# Designing a minibinder for Paracoccus 2,4-dihydroxyhept-2-ene-1,7-dioic acid aldolase

Target sequence, possibly one domain of the aldolase: MRMTADFPTARAAALTGTMAKHFGHKIPVTHDDRLAVLTFEMGVARIEAQDASLHLTLEAADTESLERLRAVIESHLMRFAHREEPAPPAWTPPA

Starting binder: SRELEELQQSGYSNDLYGDYLPSEEEVREALRKMKRLVKRAKRDPEIRKEYLEVLDMYMNLLSYAIKKTGSEELKRLLREFEKLYEEVKRQ

All structures and binding outcomes here are computed predictions, not measurements.

1. What does the binder loop mutation G18T do? It is predicted to be harmless but no improvement. The glycine backbone hydrogen-bonds to target R79, whereas threonine only grazes that residue, so the bond appears dispensable. The parent sequence, meaning the best design so far, remains the starting binder.

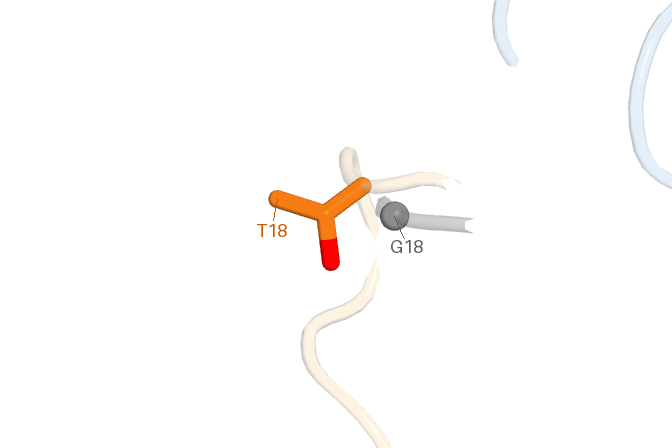
G18T, with no target residue near enough to draw; close-ups show the old side chain in gray, the new one in orange and target residues in blue. Only one of the repeated predictions is pictured each time, with dashes for its possible hydrogen bonds; the text counts only contacts that most of the models share.

2. How does G18E fare at the same position? It is predicted to be tolerated, without a gain, and is not kept. Glutamate could in principle pair with target R79, but it makes only glancing contact, and the backbone hydrogen bond is again lost.

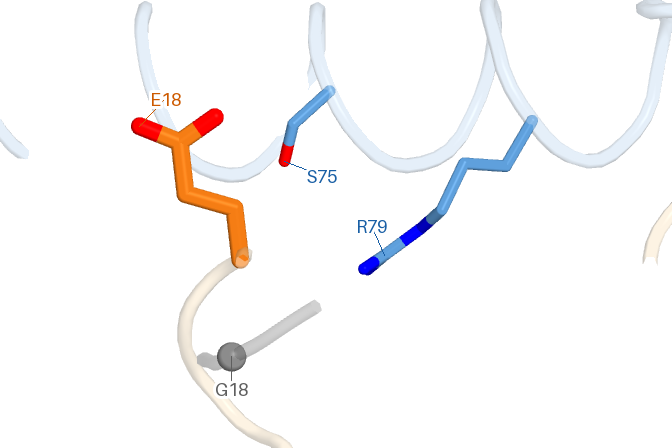
G18E beside target S75 and R79.

3. What follows from N60D in binder helix 3? The calculation disfavors it. N60 hydrogen-bonds to the backbone of target F80, H82 and R83 and rests against F80, A81 and R83, while the variant cannot be placed reliably. Aspartate lacks the amide's hydrogen-bond donor, which this backbone site probably needs.

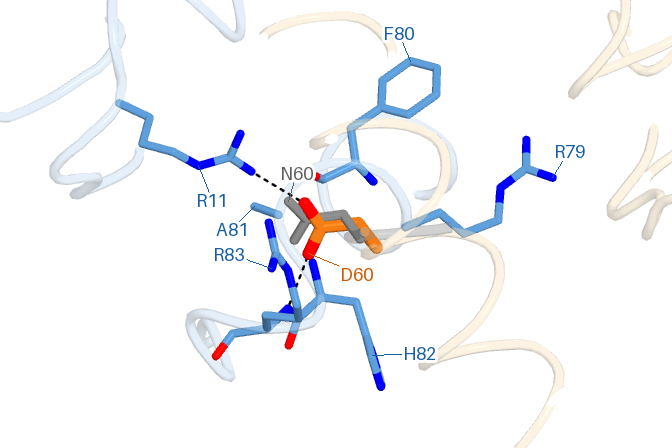
N60D among target R11 and R79 through R83.

4. Does K49Y in helix 3 change the prediction? It comes out about level with the parent sequence and is set aside. Neither side chain holds a steady target contact. Elsewhere, binder Y64 gains a backbone hydrogen bond to target H82, while binder M57 loses its contact with target T18.

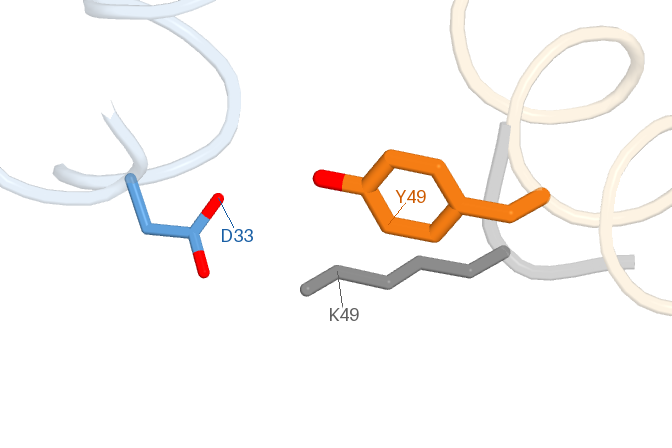
K49Y near target D33.

5. What is the effect of E53A, also in helix 3? The mutation is predicted to be harmless, and the parent sequence stands. E53 forms a salt bridge with target K21, and alanine offers no lasting contact in its place. The charge pair therefore seems to contribute little.

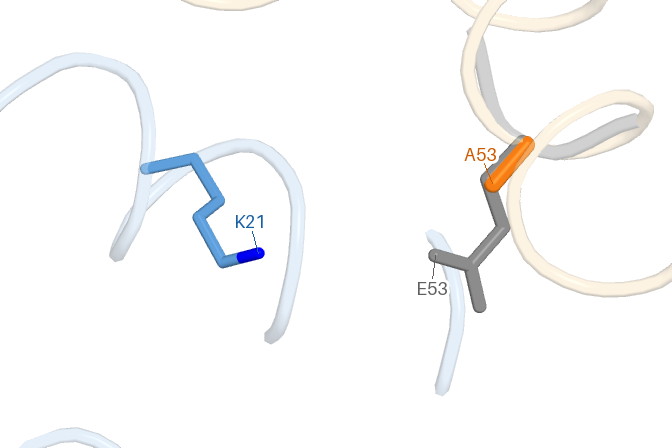
E53A near target K21.

6. How does E82Y in helix 4 compare? This variant is a poorer predicted binder and is dropped. Binder E82 forms a salt bridge with target R83, and with tyrosine there is no dependable bound arrangement. A neutral ring presumably cannot replace the negative charge facing this arginine.

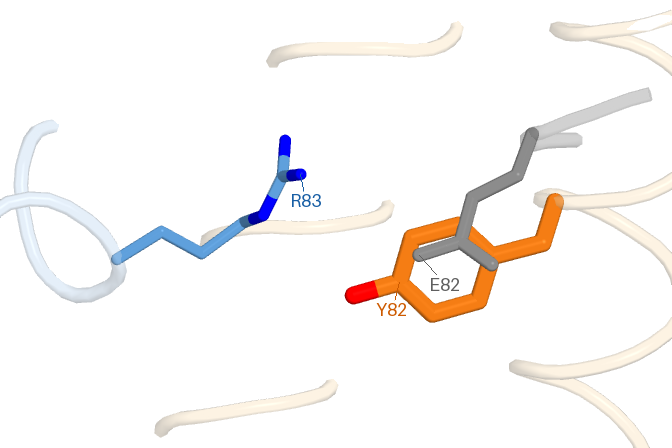
E82Y beside target R83.

7. What happens with Q8M in helix 1? It is predicted to be helpful and enters the parent sequence. Like glutamine, methionine lies against target K21, and its nonpolar chain may better suit the lysine's hydrocarbon stem. Binder Y64 also gains a backbone hydrogen bond to target H82, while binder D15 loses its salt bridge to target R79.

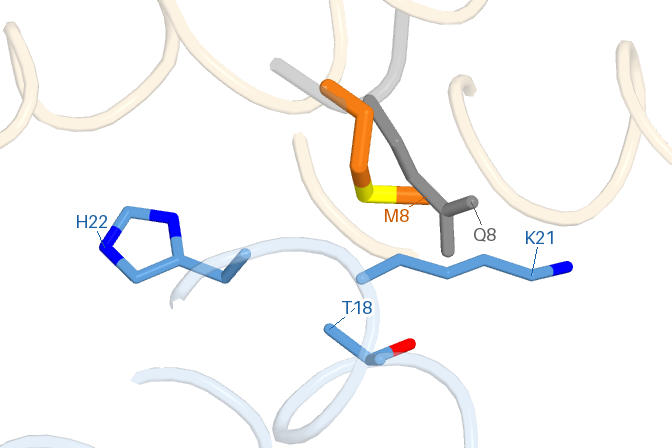
Q8M with target T18, K21 and H22.

8. What does E53L do in this background? The calculation favors it, and it is carried forward. The salt bridge to target K21 gives way to packing against target A14, G17 and K21. Since alanine made no difference in round 5, the benefit likely comes from leucine reaching across the small residues of this target helix, rather than from removing the charge.

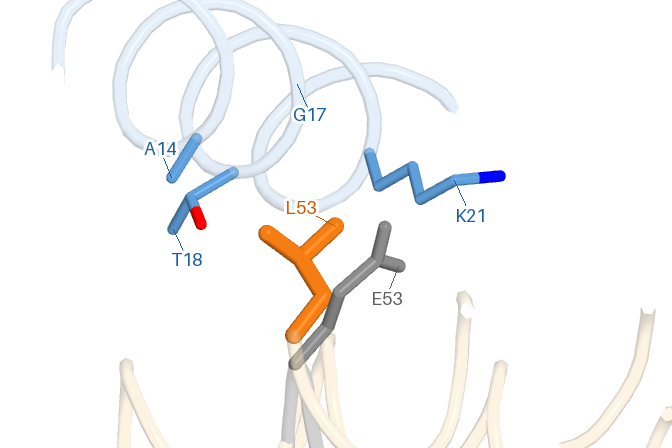
E53L with target A14, G17, T18 and K21.

9. How does the pair Y12K/D56L fare? It is predicted to be severely damaging and is discarded. In the parent sequence, loop residue Y12 packs against target H22 and F80, and D56 in helix 3 forms a salt bridge with target R11. The variant has no trustworthy placement on the target. Losing the aromatic packing, the charge pair or both could be responsible.

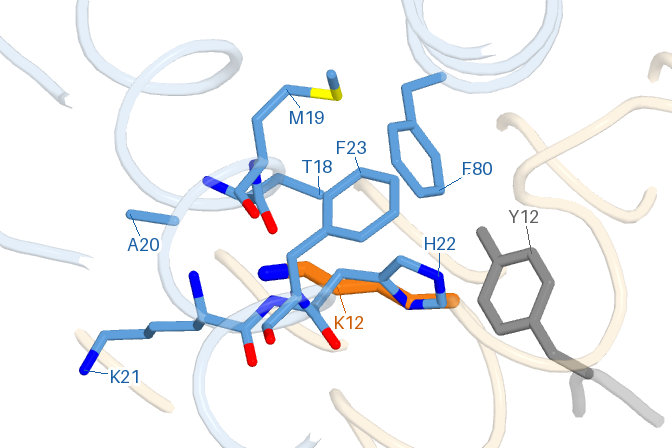
Y12K laid onto the earlier design's pose, with target residues including T18, H22, F23 and F80.

10. What comes of the loop mutation S10G? It is predicted to be advantageous and joins the parent sequence. Neither residue makes a steady contact with the target, so the contacts do not explain the gain. Glycine may let the loop adopt a more suitable backbone shape.

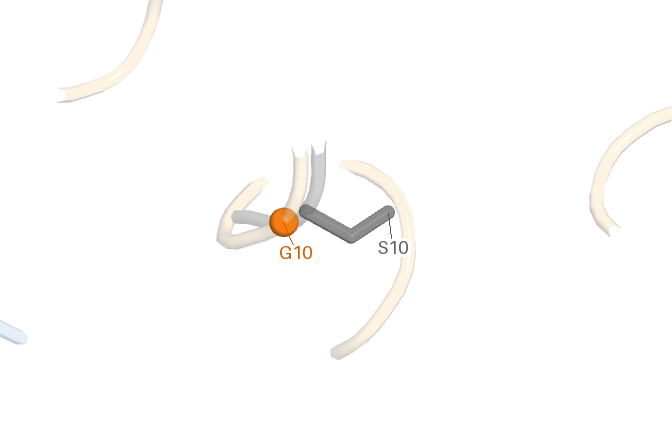
S10G, with no target residue close enough to show.

11. What is the result of D19A/Y64A? The variant is a better predicted binder, and both mutations are kept. Loop position 19 trades a salt bridge with target R79 for packing on target S75 and R79. In helix 3, position 64 stops touching R79 but retains its packing and backbone hydrogen bond with target H82. Binder L21 now meets R79, and the backbone hydrogen bond of binder G18 moves from R79 to target H76. Smaller side chains may let the loop settle differently, though this round alone cannot credit either mutation.

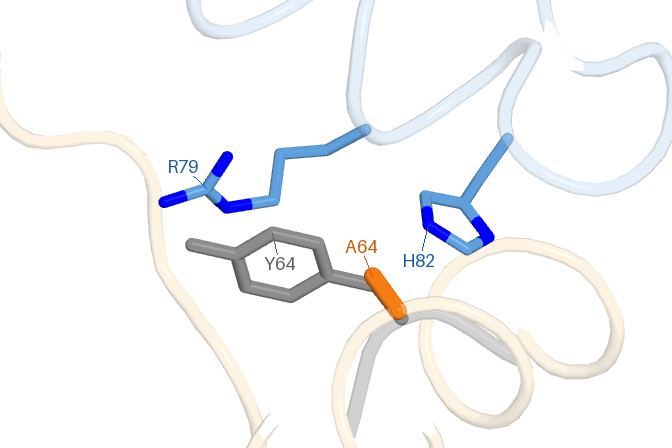
Y64A with target R79 and H82.

12. How does E5Y in helix 1 turn out? It is predicted to be harmful and is rejected. Both side chains lie against target H25, but binder G18 loses its backbone hydrogen bond to target H76. The local contact offers no explanation, although the lost bond may reflect a shift in how the binder sits.

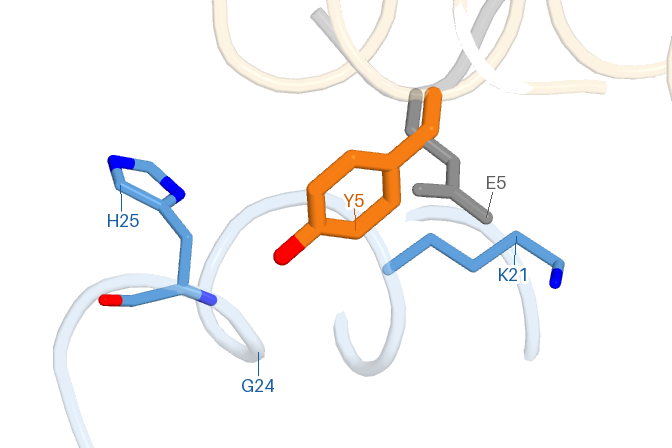
E5Y near target K21, G24 and H25.

13. What about Y58W in helix 3? The calculation is indifferent, so tyrosine stays. Neither ring engages the target steadily. Binder Q9 gains a hydrogen bond to the backbone of target H22, with no evident benefit.

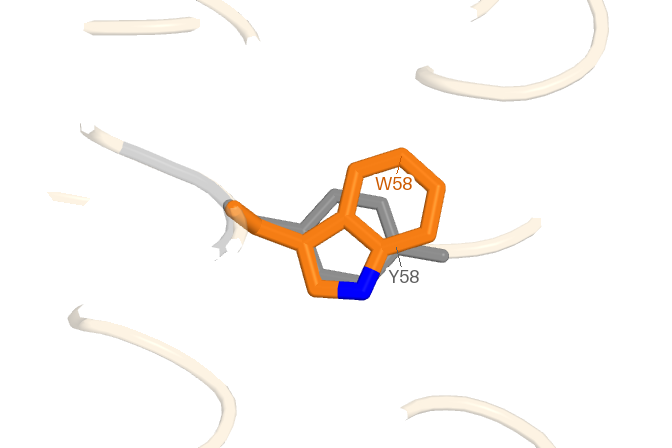
Y58W, with no target residue within drawing range.

14. What does E5P/L61Y do? It yields a much poorer predicted binder and is not retained. Binder E5 touches target H25 and binder L61 packs against target F80, whereas the variant finds no convincing bound position. Proline may disturb helix 1, and tyrosine may crowd the space between helix 3 and F80, but their effects cannot be separated.

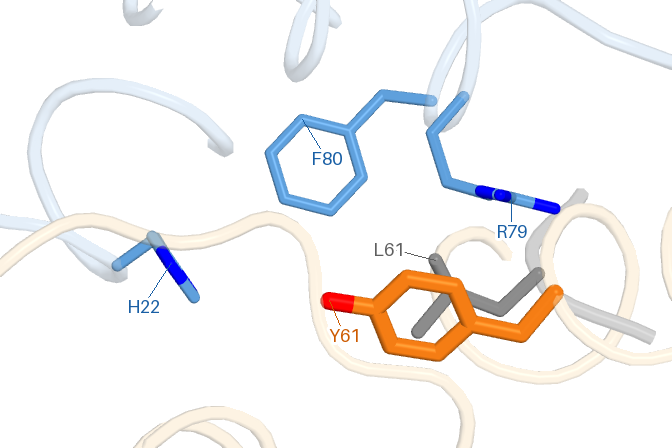
L61Y with target H22, R79 and F80.

15. What happens when A19D restores the original loop residue? The reversal is predicted to be tolerated, with no gain, so A19 remains. Packing on target S75 and R79 turns back into a salt bridge with R79. Because either residue serves about equally here, Y64A probably supplies the improvement in round 11.

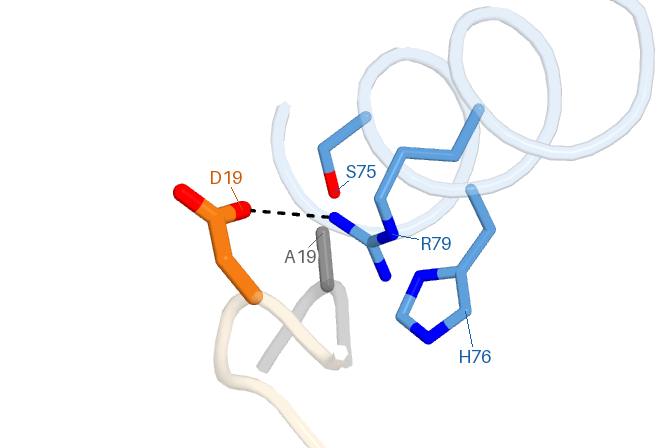
A19D with target S75, H76 and R79.

16. How does A19V/S63Y compare with the parent sequence? It is strongly disfavored by the calculation and is dropped. Valine keeps contact with target R79 but not S75. In helix 3, S63 hydrogen-bonds to target H82 and touches H82 and R83, while tyrosine bonds to and packs against R83 alone. Binder M59 and N60 lose their packing on R83, and binder G18 loses its bond to target H76. New contacts from binder M8, E50 and L61 to target H22, K21 and R79, respectively, do not compensate. The bulky tyrosine may displace its neighbors, though valine could share the blame.

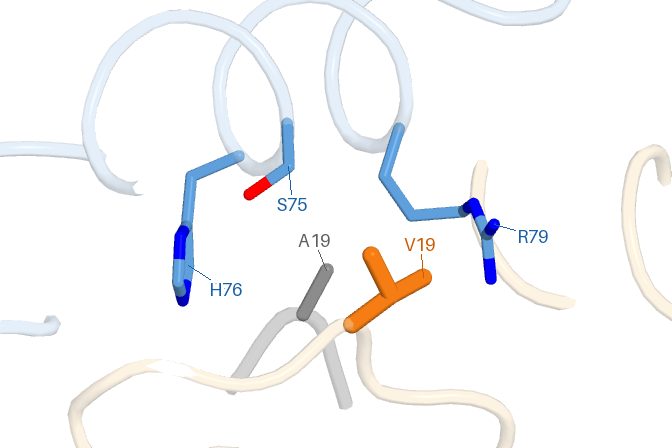
A19V with target S75, H76 and R79.

17. What is the effect of Y20G/K39E? Together they are predicted to be harmless, but bring no advantage and are not adopted. In the parent sequence, neither Y20 in the loop nor K39 in helix 2 has a lasting target contact. Afterward, G20 merely brushes target R79 and E39 remains unengaged, consistent with the unchanged outcome.

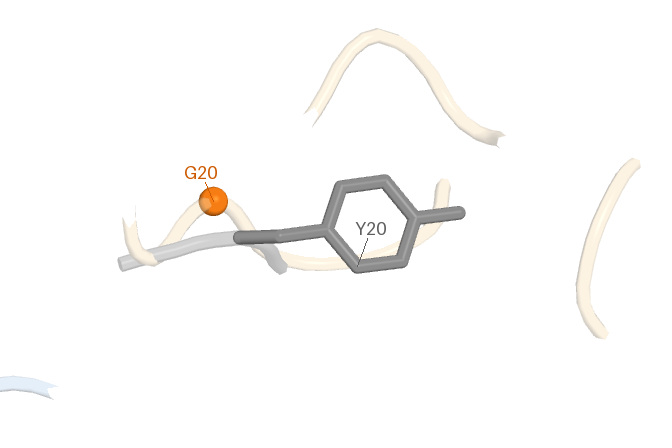
Y20G, with no target residue near enough to appear.

18. What follows from N60G in helix 3? It is predicted to be very damaging. Asparagine's hydrogen bonds to the backbone of target F80, H82 and R83 disappear, leaving glycine in faint contact with those residues and R79. Binder G18 also loses its bond to target H76, and binder A19 its packing on target S75. Together with round 3, this suggests that the site needs both the reach and the chemistry of the amide.

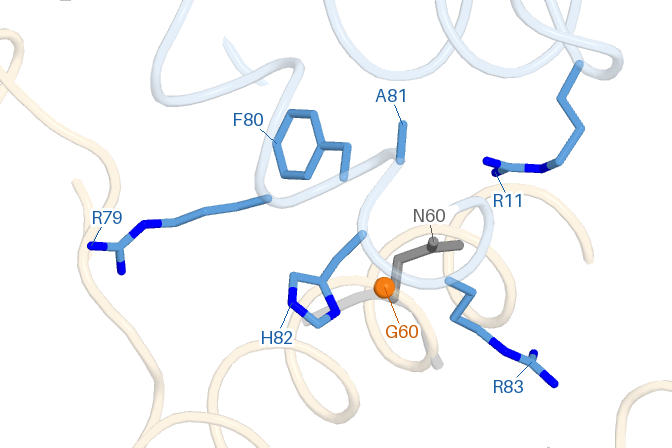
N60G among target R11 and R79 through R83.

The best design is the parent sequence established in round 11, carrying Q8M/S10G/D19A/E53L/Y64A. It is a far better predicted binder than the start, and its interface is modelled with confidence.

Final binder: SRELEELMQGGYSNDLYGAYLPSEEEVREALRKMKRLVKRAKRDPEIRKEYLLVLDMYMNLLSAAIKKTGSEELKRLLREFEKLYEEVKRQ

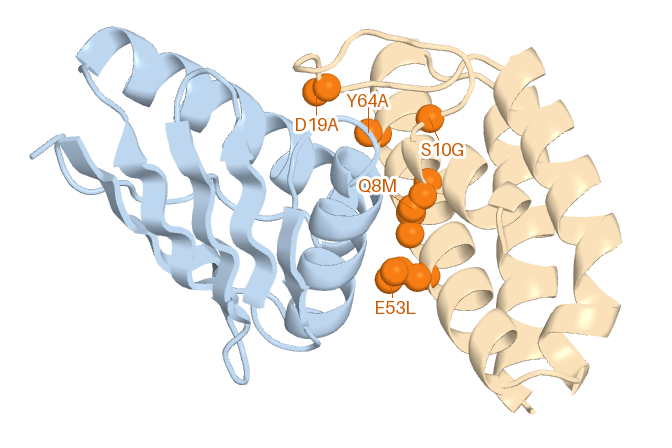
The final complex, with the target in pale blue, the binder in pale orange and side chains that differ from the start as orange spheres.

The predictions favor a binder whose helix 3 fits closely against target F80 through R83. That means asparagine at binder position 60 for the target backbone and a small residue at 64 beside target H82, supported from helix 4 by glutamate at 82 facing target R83. Along target A14 through K21, they favor nonpolar side chains with some reach, namely methionine at binder position 8 and leucine at 53. The binder loop does better with glycine at 10 and accepts either alanine or aspartate at 19, while its Y17 packs against target F40, M42 and V72 but is untested.

The calculations argue against aspartate or glycine at binder position 60 and tyrosine at 5 or 82. Less certainly, because the evidence comes from paired mutations, they favor keeping the binder's aromatic Y12, acidic D56, aliphatic L61 and small polar S63, and avoiding proline in helix 1 or new bulky rings next to target F80 and H82.